# A minibinder against Immunity protein 30 from Dysgonomonas macrotermitis

The binder covered a mostly helical surface of Immunity protein 30, where aromatic and aliphatic side chains lay among asparagines and charged residues. All structures and binding changes described here were predicted by computation, and none was observed experimentally.

Target sequence: MTIEELINEYKQMTYVCSLIDYADMETVEQNNQAVNRMYEIIELIRNRKEKDEILEFSKLLDIEENRTDIWVAVQILEMLEVDNDTEEKALRIIKKDAETSTGMKYWLEDYSRKKDL

Starting binder sequence: NPIDKLIEKLENLLKEVKSGDKEEIKEKLEKLIKKANEISKSNSGAARFYRAAYKRIEKLIQQIKDELS

A model of the two together, with the target as the first chain:
């Protein structure tokens, strides 16, 4: 699959995740499958080890639709080697989300601790 | 989302534990532990993304248990 095809599939998966209704178990299971596929896509990109593909994928940080920027920000920082400018942009996105998400607040605390070590 | 709500409920329970009725707090904690297990099982695909949040939940549960002992 081309990097463009992987990016398009990733965006489709964030759309599937956006449909979650925690009272509707079918949507929760669809969310589980979509998140699993997003991690598979990131793993494919990581294993190919192409800097230009990582930069192209990281352009998803500009897409707020379906919380795509937030999904991408966390996953690229955890799984990919990104340049300093990309890391700073991802952290700004996560810091903004942490203002209303306790789980993301603790993600940031965990990330900062690892970096100090 | 239900993970954020669970964390907030556990944080509030931890604030209550030193001055509250320990048997009542123990019952509330048992309900929250059951809910945490249910959420983790049903949302297994998202667990990797929420890994830090789940670590905090386990820590909060242990802190409340320590105060009850």
């Amino acid at each position: 699959m081309t990097i463009e095809e992987l990016i398009n599939e990733y965006k489709q998966m964030t759309y599937v995740c956006s449909l979650i209704d925690y009272a509707d178990m079918e949507t929760v299971e669809q969310n589980n499958q979509a998140v699993n596929r997003m991690y598979e896509i990131i793993e494919l990109i990581r294993n190919r080890k192409e800097k230009d593909e990582i930069l192209e994928f990281s352009k998803l940080l500009d897409i707020e639709e379906n919380r795509t920027d937030i999904w991408v920000a966390v996953q690229i920082l955890e799984m990919l080697e990104v340049d300093n400018d990309t890391e700073e942009k991802a952290l700004r996105i996560i810091k903004k989300d942490a203002e209303t998400s306790t789980g993301m607040k603790y993600w940031l605390e965990d990330y900062s601790r690892k970096k100090d070590l | 989302n239900p993970i954020d709500k669970l964390i907030e409920k556990l944080e509030n329970l931890l604030k209550e534990v030193k001055s509250g009725d320990k048997e009542e707090i123990k019952e509330k904690l048992e309900k929250l532990i059951k809910k945490a297990n249910e959420i983790s099982k049903s949302n297994s695909g998202a667990a990797r993304f929420y890994r830090a949040a789940y670590k905090r939940i386990e820590k909060l549960i242990q802190q409340i248990k320590d105060e009850l002992s």

Binder helix 1 lay along target Ser101 to Tyr106. The end of helix 2 and the following loop met target Met25 and Asn32, while helix 3 crossed target Tyr39, Trp71 and Trp107. Each mutant was made from, and compared with, the best design up to that point, called the template.

## The loop and its flanking helices

The mutant carrying Asn43→Leu, Arg48→Phe and Lys55→Phe was predicted to bind far worse than the starting design. In helix 3 of the template, Arg48 had rested against target Tyr39 and Met79, and Lys55 had formed a salt bridge with target Asp110. Loop residue Asn43 had only grazed the surface. Removing both positive charges may have been costly, but the mutant could not be placed reliably on the target.

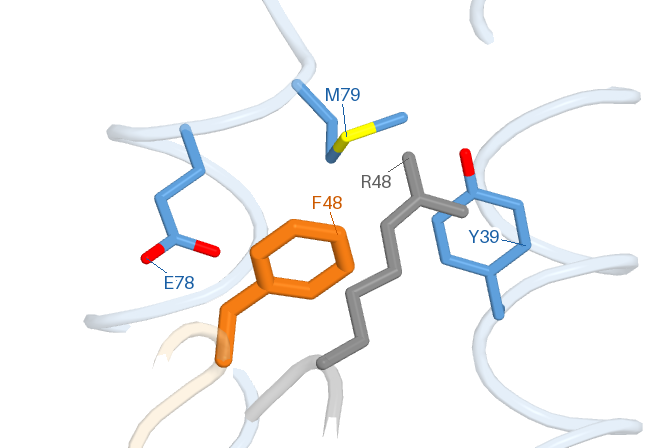
Arg48→Phe is shown with the old side chain in gray, the new one in orange, and target Tyr39, Glu78 and Met79 in blue. Here and below, any dashes link polar atoms that lie close in one sampled model; the text goes by what most predictions agree on, which may be fewer bonds.

With Ser42→Leu, Ala46→Tyr and Arg48→Ala, predicted affinity fell sharply. Binder Ser42 had touched target Met25 and hydrogen-bonded through its backbone to target Asn32, while Ala46 had sat close to target Asn31, Asn32 and Val35. No dependable complex emerged, leaving crowding by tyrosine and loss of the long arginine side chain as possible explanations.

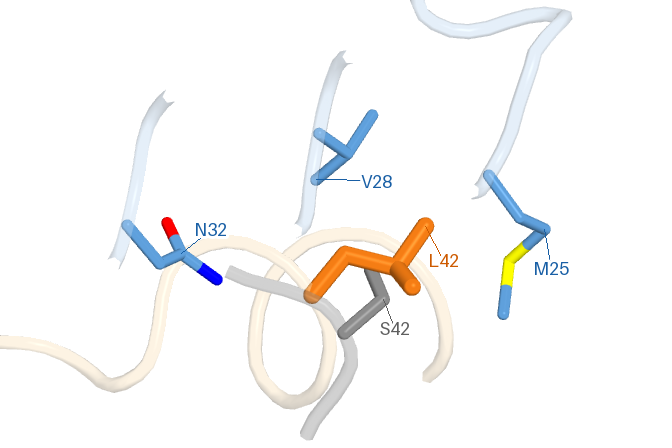
Ser42→Leu is shown beside target Met25, Val28 and Asn32.

Ser42→Thr, Asn43→His and Arg56→Phe produced a poorer predicted binder. Thr42 kept the backbone bond to target Asn32 but lost contact with Met25, His43 settled against target Tyr22 and Val28, and Phe56 lay on target Tyr106 as arginine had. Elsewhere, binder Tyr50 gained packing, but Arg48 left target Met79 and Phe49 lost its backbone bond to target Tyr39. The new contacts apparently did not offset the losses.

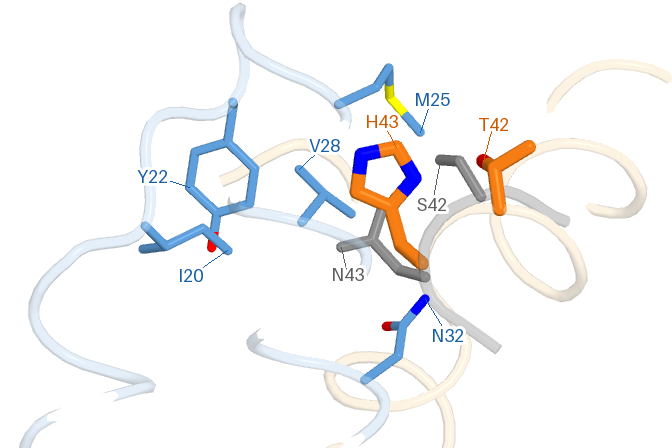
Ser42→Thr and Asn43→His appear with target Tyr22, Met25, Val28 and Asn32.

With Ser42→Ile, Ser44→Asn and Arg56→Lys, predicted affinity rose, and this mutant became the template. Each position kept its target partners: Met25 and Asn32 for Ile42, a faint touch of Asn32 for Asn44, and Tyr106 for Lys56. Binder Ala46 now packed against target Val35, and Asp4 gained a backbone bond to target Thr102. Isoleucine plausibly offered the methionine more nonpolar surface than serine had, although no mutation was tested separately.

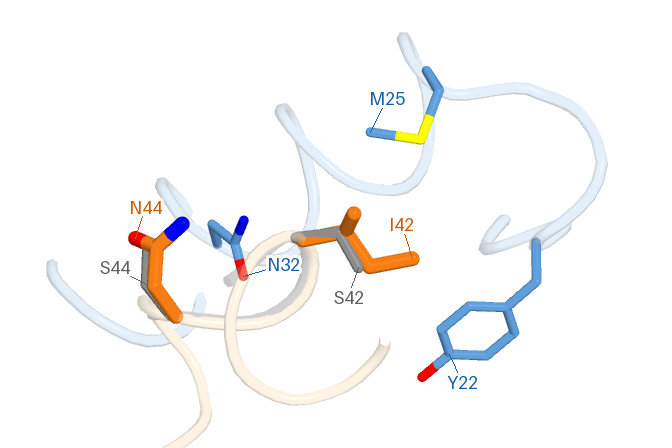
Ser42→Ile and Ser44→Asn are drawn near target Tyr22, Met25 and Asn32.

A mutant combining Ile3→Pro, Ala46→Lys and Gln63→Glu was expected to be a much weaker binder. It had no credible bound arrangement. Of the replaced residues, only Ala46 had made steady contact, with target Val35. A long, charged lysine may have fitted poorly there, and proline could also have disturbed helix 1.

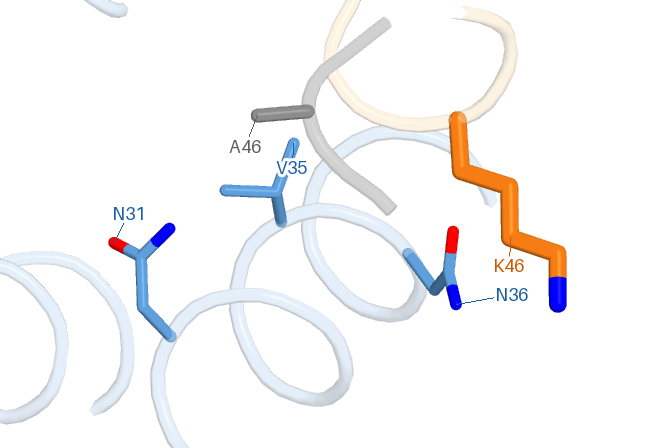
Ala46→Lys is laid onto the earlier design's pose, beside target Asn31, Val35 and Asn36.

## Contacts with the target's aromatic residues

Ile7→Ala, Asn43→Ser and Lys56→Arg lowered predicted affinity greatly. Binder Ile7 had spanned target Thr102 and Tyr106, whereas alanine reached only Tyr106. Ser43 remained marginal, Arg56 kept the contact with target Tyr106, and binder Asp4 and Gly45 lost backbone bonds to the target. Thinner packing beneath helix 1 was a plausible cause, though not an isolated one.

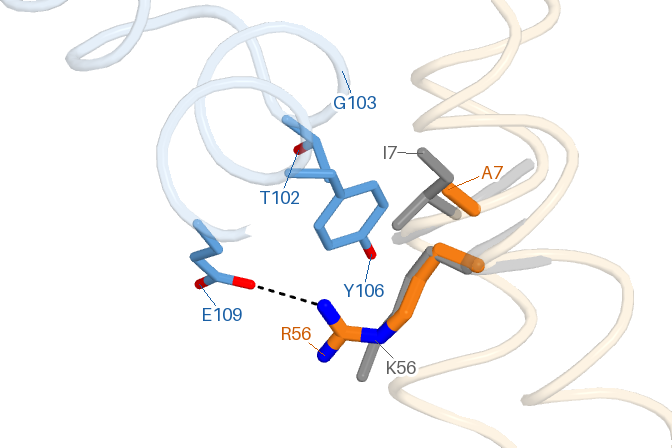
Ile7→Ala and Lys56→Arg are shown with target Thr102, Gly103, Tyr106 and Glu109.

Phe49→Met alone gave a far poorer predicted binder. This helix 3 phenylalanine had nestled among target Tyr39, Trp71, Val74 and Met104. Methionine retained the other partners but lost both the packing and the backbone bond with Tyr39, and binder Gly45 lost its bond to target Asn32. The site appeared to favor a broad, rigid ring over a flexible chain, even a hydrophobic one.

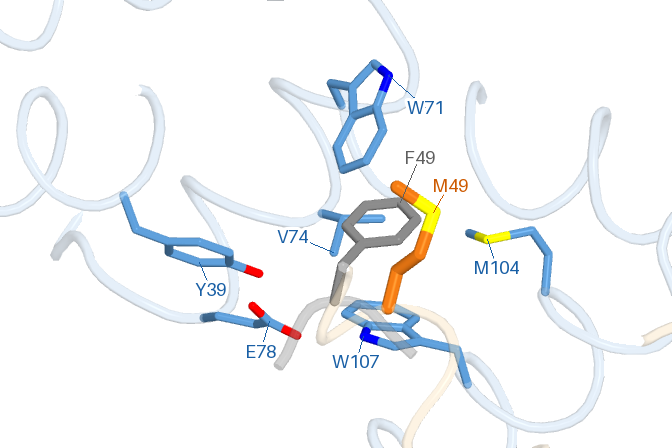
Phe49→Met appears among target Tyr39, Trp71, Val74 and Met104.

The mutant with Asn43→Leu, Asn44→Val and Arg51→His was predicted to bind much worse. Both loop asparagines had only skimmed the target, and Arg51 had lain near the like charge of target Lys114. These contacts did not explain the result, and the mutant's own placement was too uncertain to interpret.

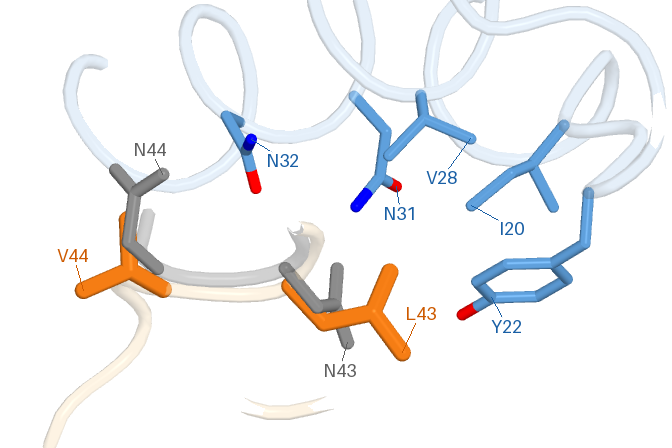
Asn43→Leu and Asn44→Val are overlaid on the earlier design's pose, near target Tyr22, Val28, Asn31 and Asn32.

Ala52→Val was expected to make a stronger binder and was carried forward. Alanine in helix 3 had touched target Trp107 and Asp110, and valine reached Tyr106 as well, probably filling spare room beside the aromatic rings. Salt bridges also formed from binder Arg48 to target Glu43 and from binder Arg51 to target Glu78, although Phe49 lost contact with target Met104.

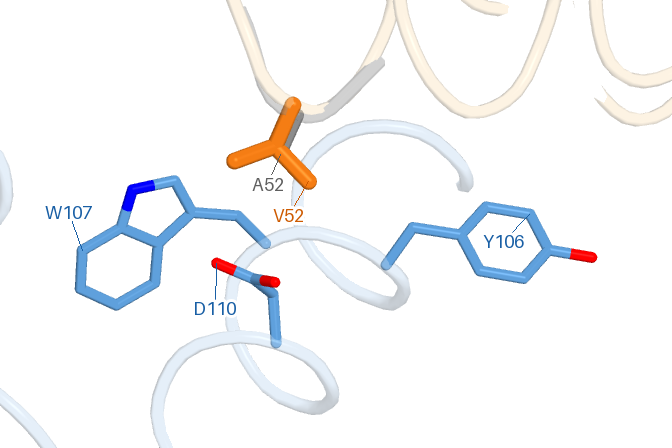
Ala52→Val is shown against target Tyr106, Trp107 and Asp110.

## The entry to helix 3 and the face of helix 1

After Glu8→Arg, Glu11→Ile and Ala46→Val, predicted affinity fell steeply. In helix 1, Glu8 had leaned on target Thr102 and Glu11 had hydrogen-bonded to target Tyr106, a bond that an isoleucine side chain cannot make. Both replacements scarcely reached the target. Val46 lost alanine's packing against target Val35, so either the helix or the loop could have been responsible.

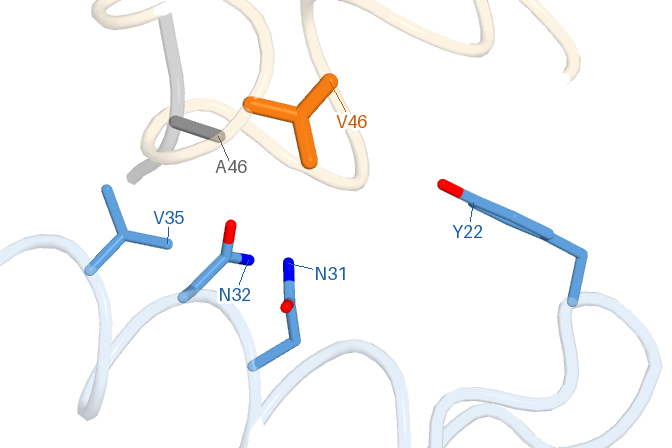
Ala46→Val is drawn with target Tyr22, Asn31, Asn32 and Val35.

The adjacent mutations Ala46→Lys, Ala47→Ser and Arg48→Ser yielded a much poorer predicted binder. The binder shifted, bringing Lys46 against target Asn36 and Tyr39, with Ser47 just brushing the surface. Position 48 exchanged target Tyr39, Glu43 and Met79 for hydrogen bonds to target Glu78 and Trp107, and Ile42 left target Met25. The new bonds seemed a poor substitute for the original fit.

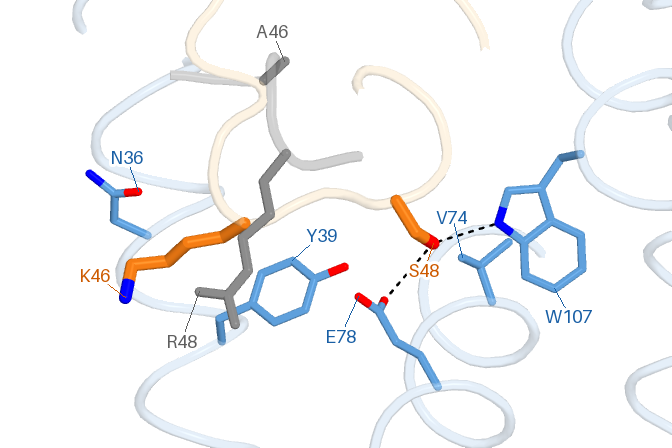
Arg48→Ser and Ala46→Lys are shown near target Asn36, Tyr39, Glu78 and Trp107, with the old binder laid onto the new pose.

With Ala46→Lys alone, the design was predicted to bind far worse. Lysine gave up the contact with target Val35 for glancing encounters with residues including target Tyr22, Asn32 and Trp71. Together with the tyrosine and valine mutants, this suggested that the loop had room for only a small side chain here.

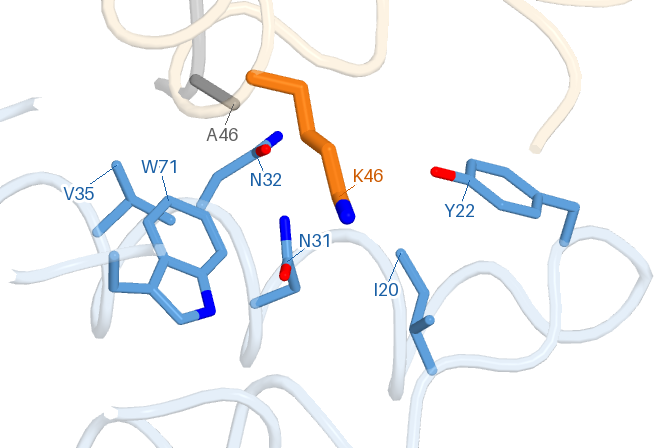
Ala46→Lys appears beside target Tyr22, Asn32, Val35 and Trp71.

Arg48→Ser by itself caused a large fall in predicted affinity. Arginine had laid its long side chain against target Tyr39 and Met79 and paired its charge with target Glu43, despite the nearby target Arg46. Serine offered neither the reach nor the charge, which may explain why no trustworthy complex was obtained.

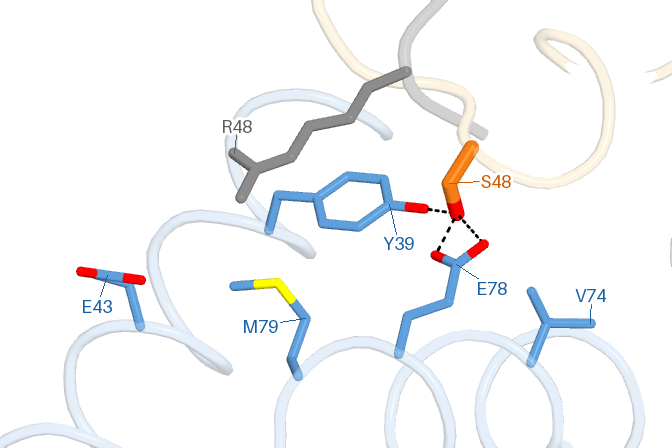
Arg48→Ser is shown with target Tyr39, Glu43 and Met79.

Pro2→Ala, Phe49→Met and Ile57→Met were together expected to give a far weaker binder. Binder Pro2 had rested on target Tyr22, whereas Ile57 had lacked a steady partner. The new contacts could not be established. Phe49→Met had already been damaging alone and may have sufficed, though the other mutations could have contributed.

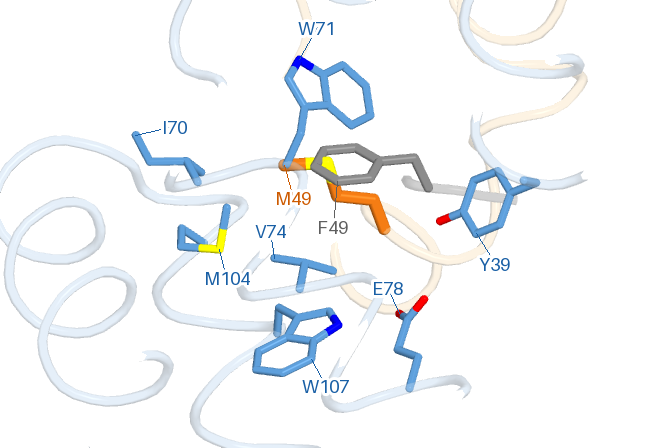
Phe49→Met is drawn among target Tyr39, Trp71, Val74 and Trp107.

The combination of Glu8→Arg, Gly45→Asn and Lys56→Met was predicted to bind much worse. Arg8 and Met56 preserved the contacts with target Thr102 and Tyr106, respectively. In the loop, Asn45 lay against target Asn36 and lacked glycine's backbone bond to target Asn32, while binder Asn43 lost a hydrogen bond to target Tyr22. Glycine may have allowed a closer approach than asparagine could.

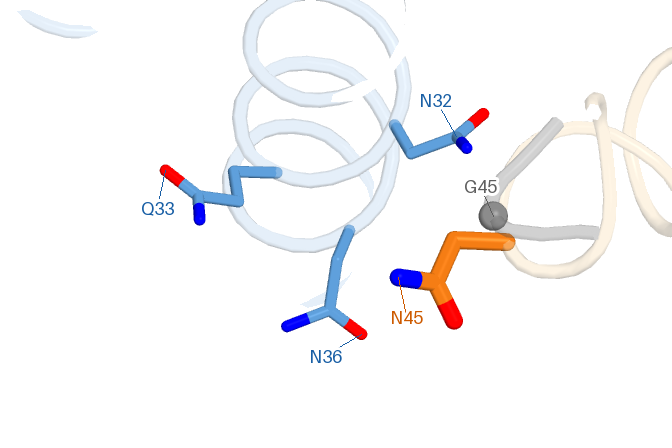
Gly45→Asn appears next to target Asn32, Gln33 and Asn36.

Glu8→Arg alone left predicted affinity essentially unchanged, and the template kept its glutamate. Either side chain rested on target Thr102, and binder Asp4 gained a hydrogen bond to that residue. This tolerance of charge reversal pointed to the accompanying mutations as the likelier cause of the losses in the earlier Arg8 mutants.

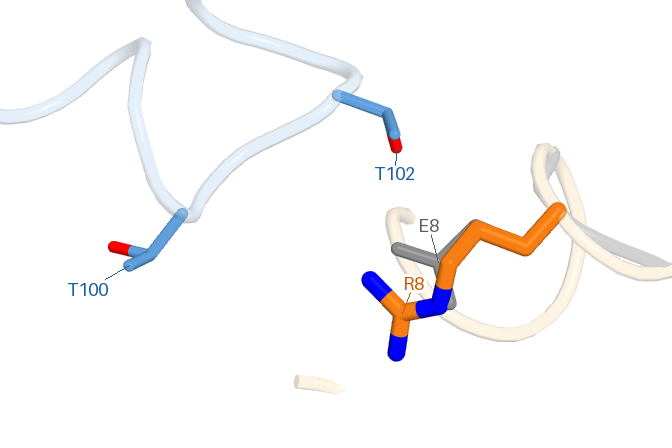
Glu8→Arg is shown near target Thr100 and Thr102.

Asn44→Asp, Arg48→Ser and Phe49→Met made a far poorer predicted binder. The binder moved on the target, with Asp44 still at the fringe near target Asn32 and Asn36. Ser48 hydrogen-bonded to target Glu78 in place of arginine's contacts, and Met49 lay against target Ile70, Trp71 and Met104. Neither held target Tyr39, and binder Ile42 parted from target Met25. Each of the two helix 3 mutations had been costly alone, so they probably accounted for the loss.

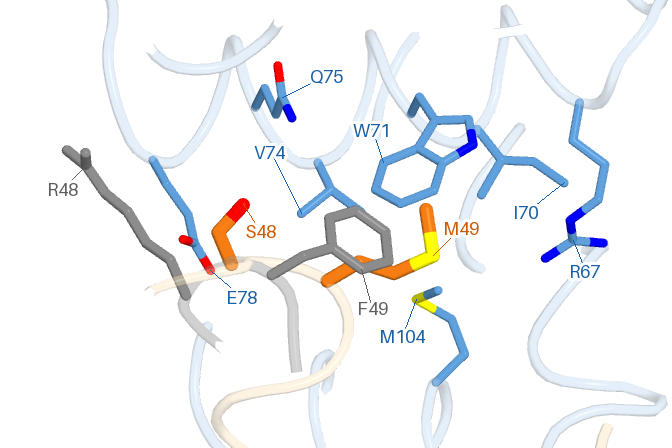
Phe49→Met and Arg48→Ser are drawn with target Ile70, Trp71, Val74, Glu78 and Met104.

Leu6→Val, Ile7→Leu and Val17→Ala, all in helix 1, gave a better predicted binder that became the template. Ile7 had by then been touching only target Tyr106, and leucine reached Thr102 too. Binder Glu11 gained a salt bridge with target Lys105, while Asp4 lost its backbone bond to target Thr102. Positions 6 and 17 made no lasting target contact before or after. Leucine's different branching may have improved the fit, but changes in the binder's internal packing could also have helped.

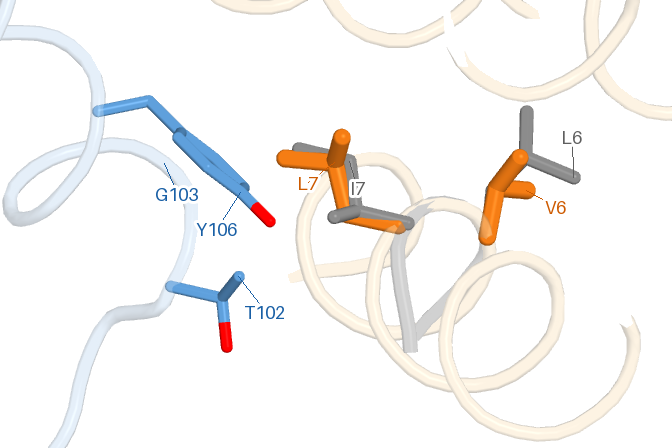
Ile7→Leu and Leu6→Val are shown with target Thr102, Gly103 and Tyr106.

## The interface as a whole

This last template was the best design overall and was predicted to bind far better than the starting design, with a confidently modelled interface. It carried Leu6→Val, Ile7→Leu, Val17→Ala, Ser42→Ile, Ser44→Asn, Ala52→Val and Arg56→Lys.

Final binder sequence: NPIDKVLEKLENLLKEAKSGDKEEIKEKLEKLIKKANEISKINNGAARFYRVAYKKIEKLIQQIKDELS

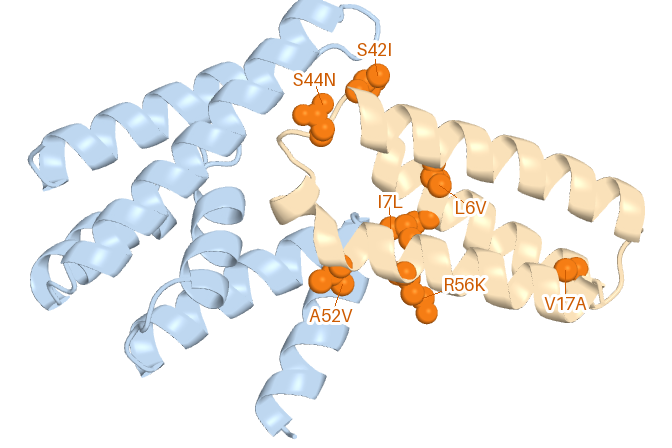
The whole final complex is shown with the target in pale blue, the binder in pale orange, and the side chains that differ from the start as orange spheres.

The clearest preferences lay in binder helix 3, where single mutations isolated them. The predictions favored a long, positively charged arginine at position 48, against target Tyr39, Met79 and Glu43, and an aromatic phenylalanine at 49, among target Tyr39, Trp71 and Val74. At 52 they favored valine over the smaller alanine, beside target Tyr106 and Trp107.

Around the loop, the predictions favored a small alanine at binder position 46, facing target Val35. Evidence from combined mutations also pointed, less firmly, to glycine at 45 for the backbone bond to target Asn32 and to a nonpolar isoleucine at 42 against target Met25. In helix 1, similarly indirect evidence supported a large aliphatic residue at 7, spanning target Thr102 and Tyr106, and glutamate at 11 for target Lys105 and Tyr106. Position 8 accepted either charge.

The changes to avoid, according to the predictions, were added bulk at binder positions 45 and 46, a short side chain at 48, and loss of the ring at 49. Overall, they favored a compact loop leading into an arginine and a phenylalanine that both held target Tyr39, with close nonpolar packing around target Tyr106.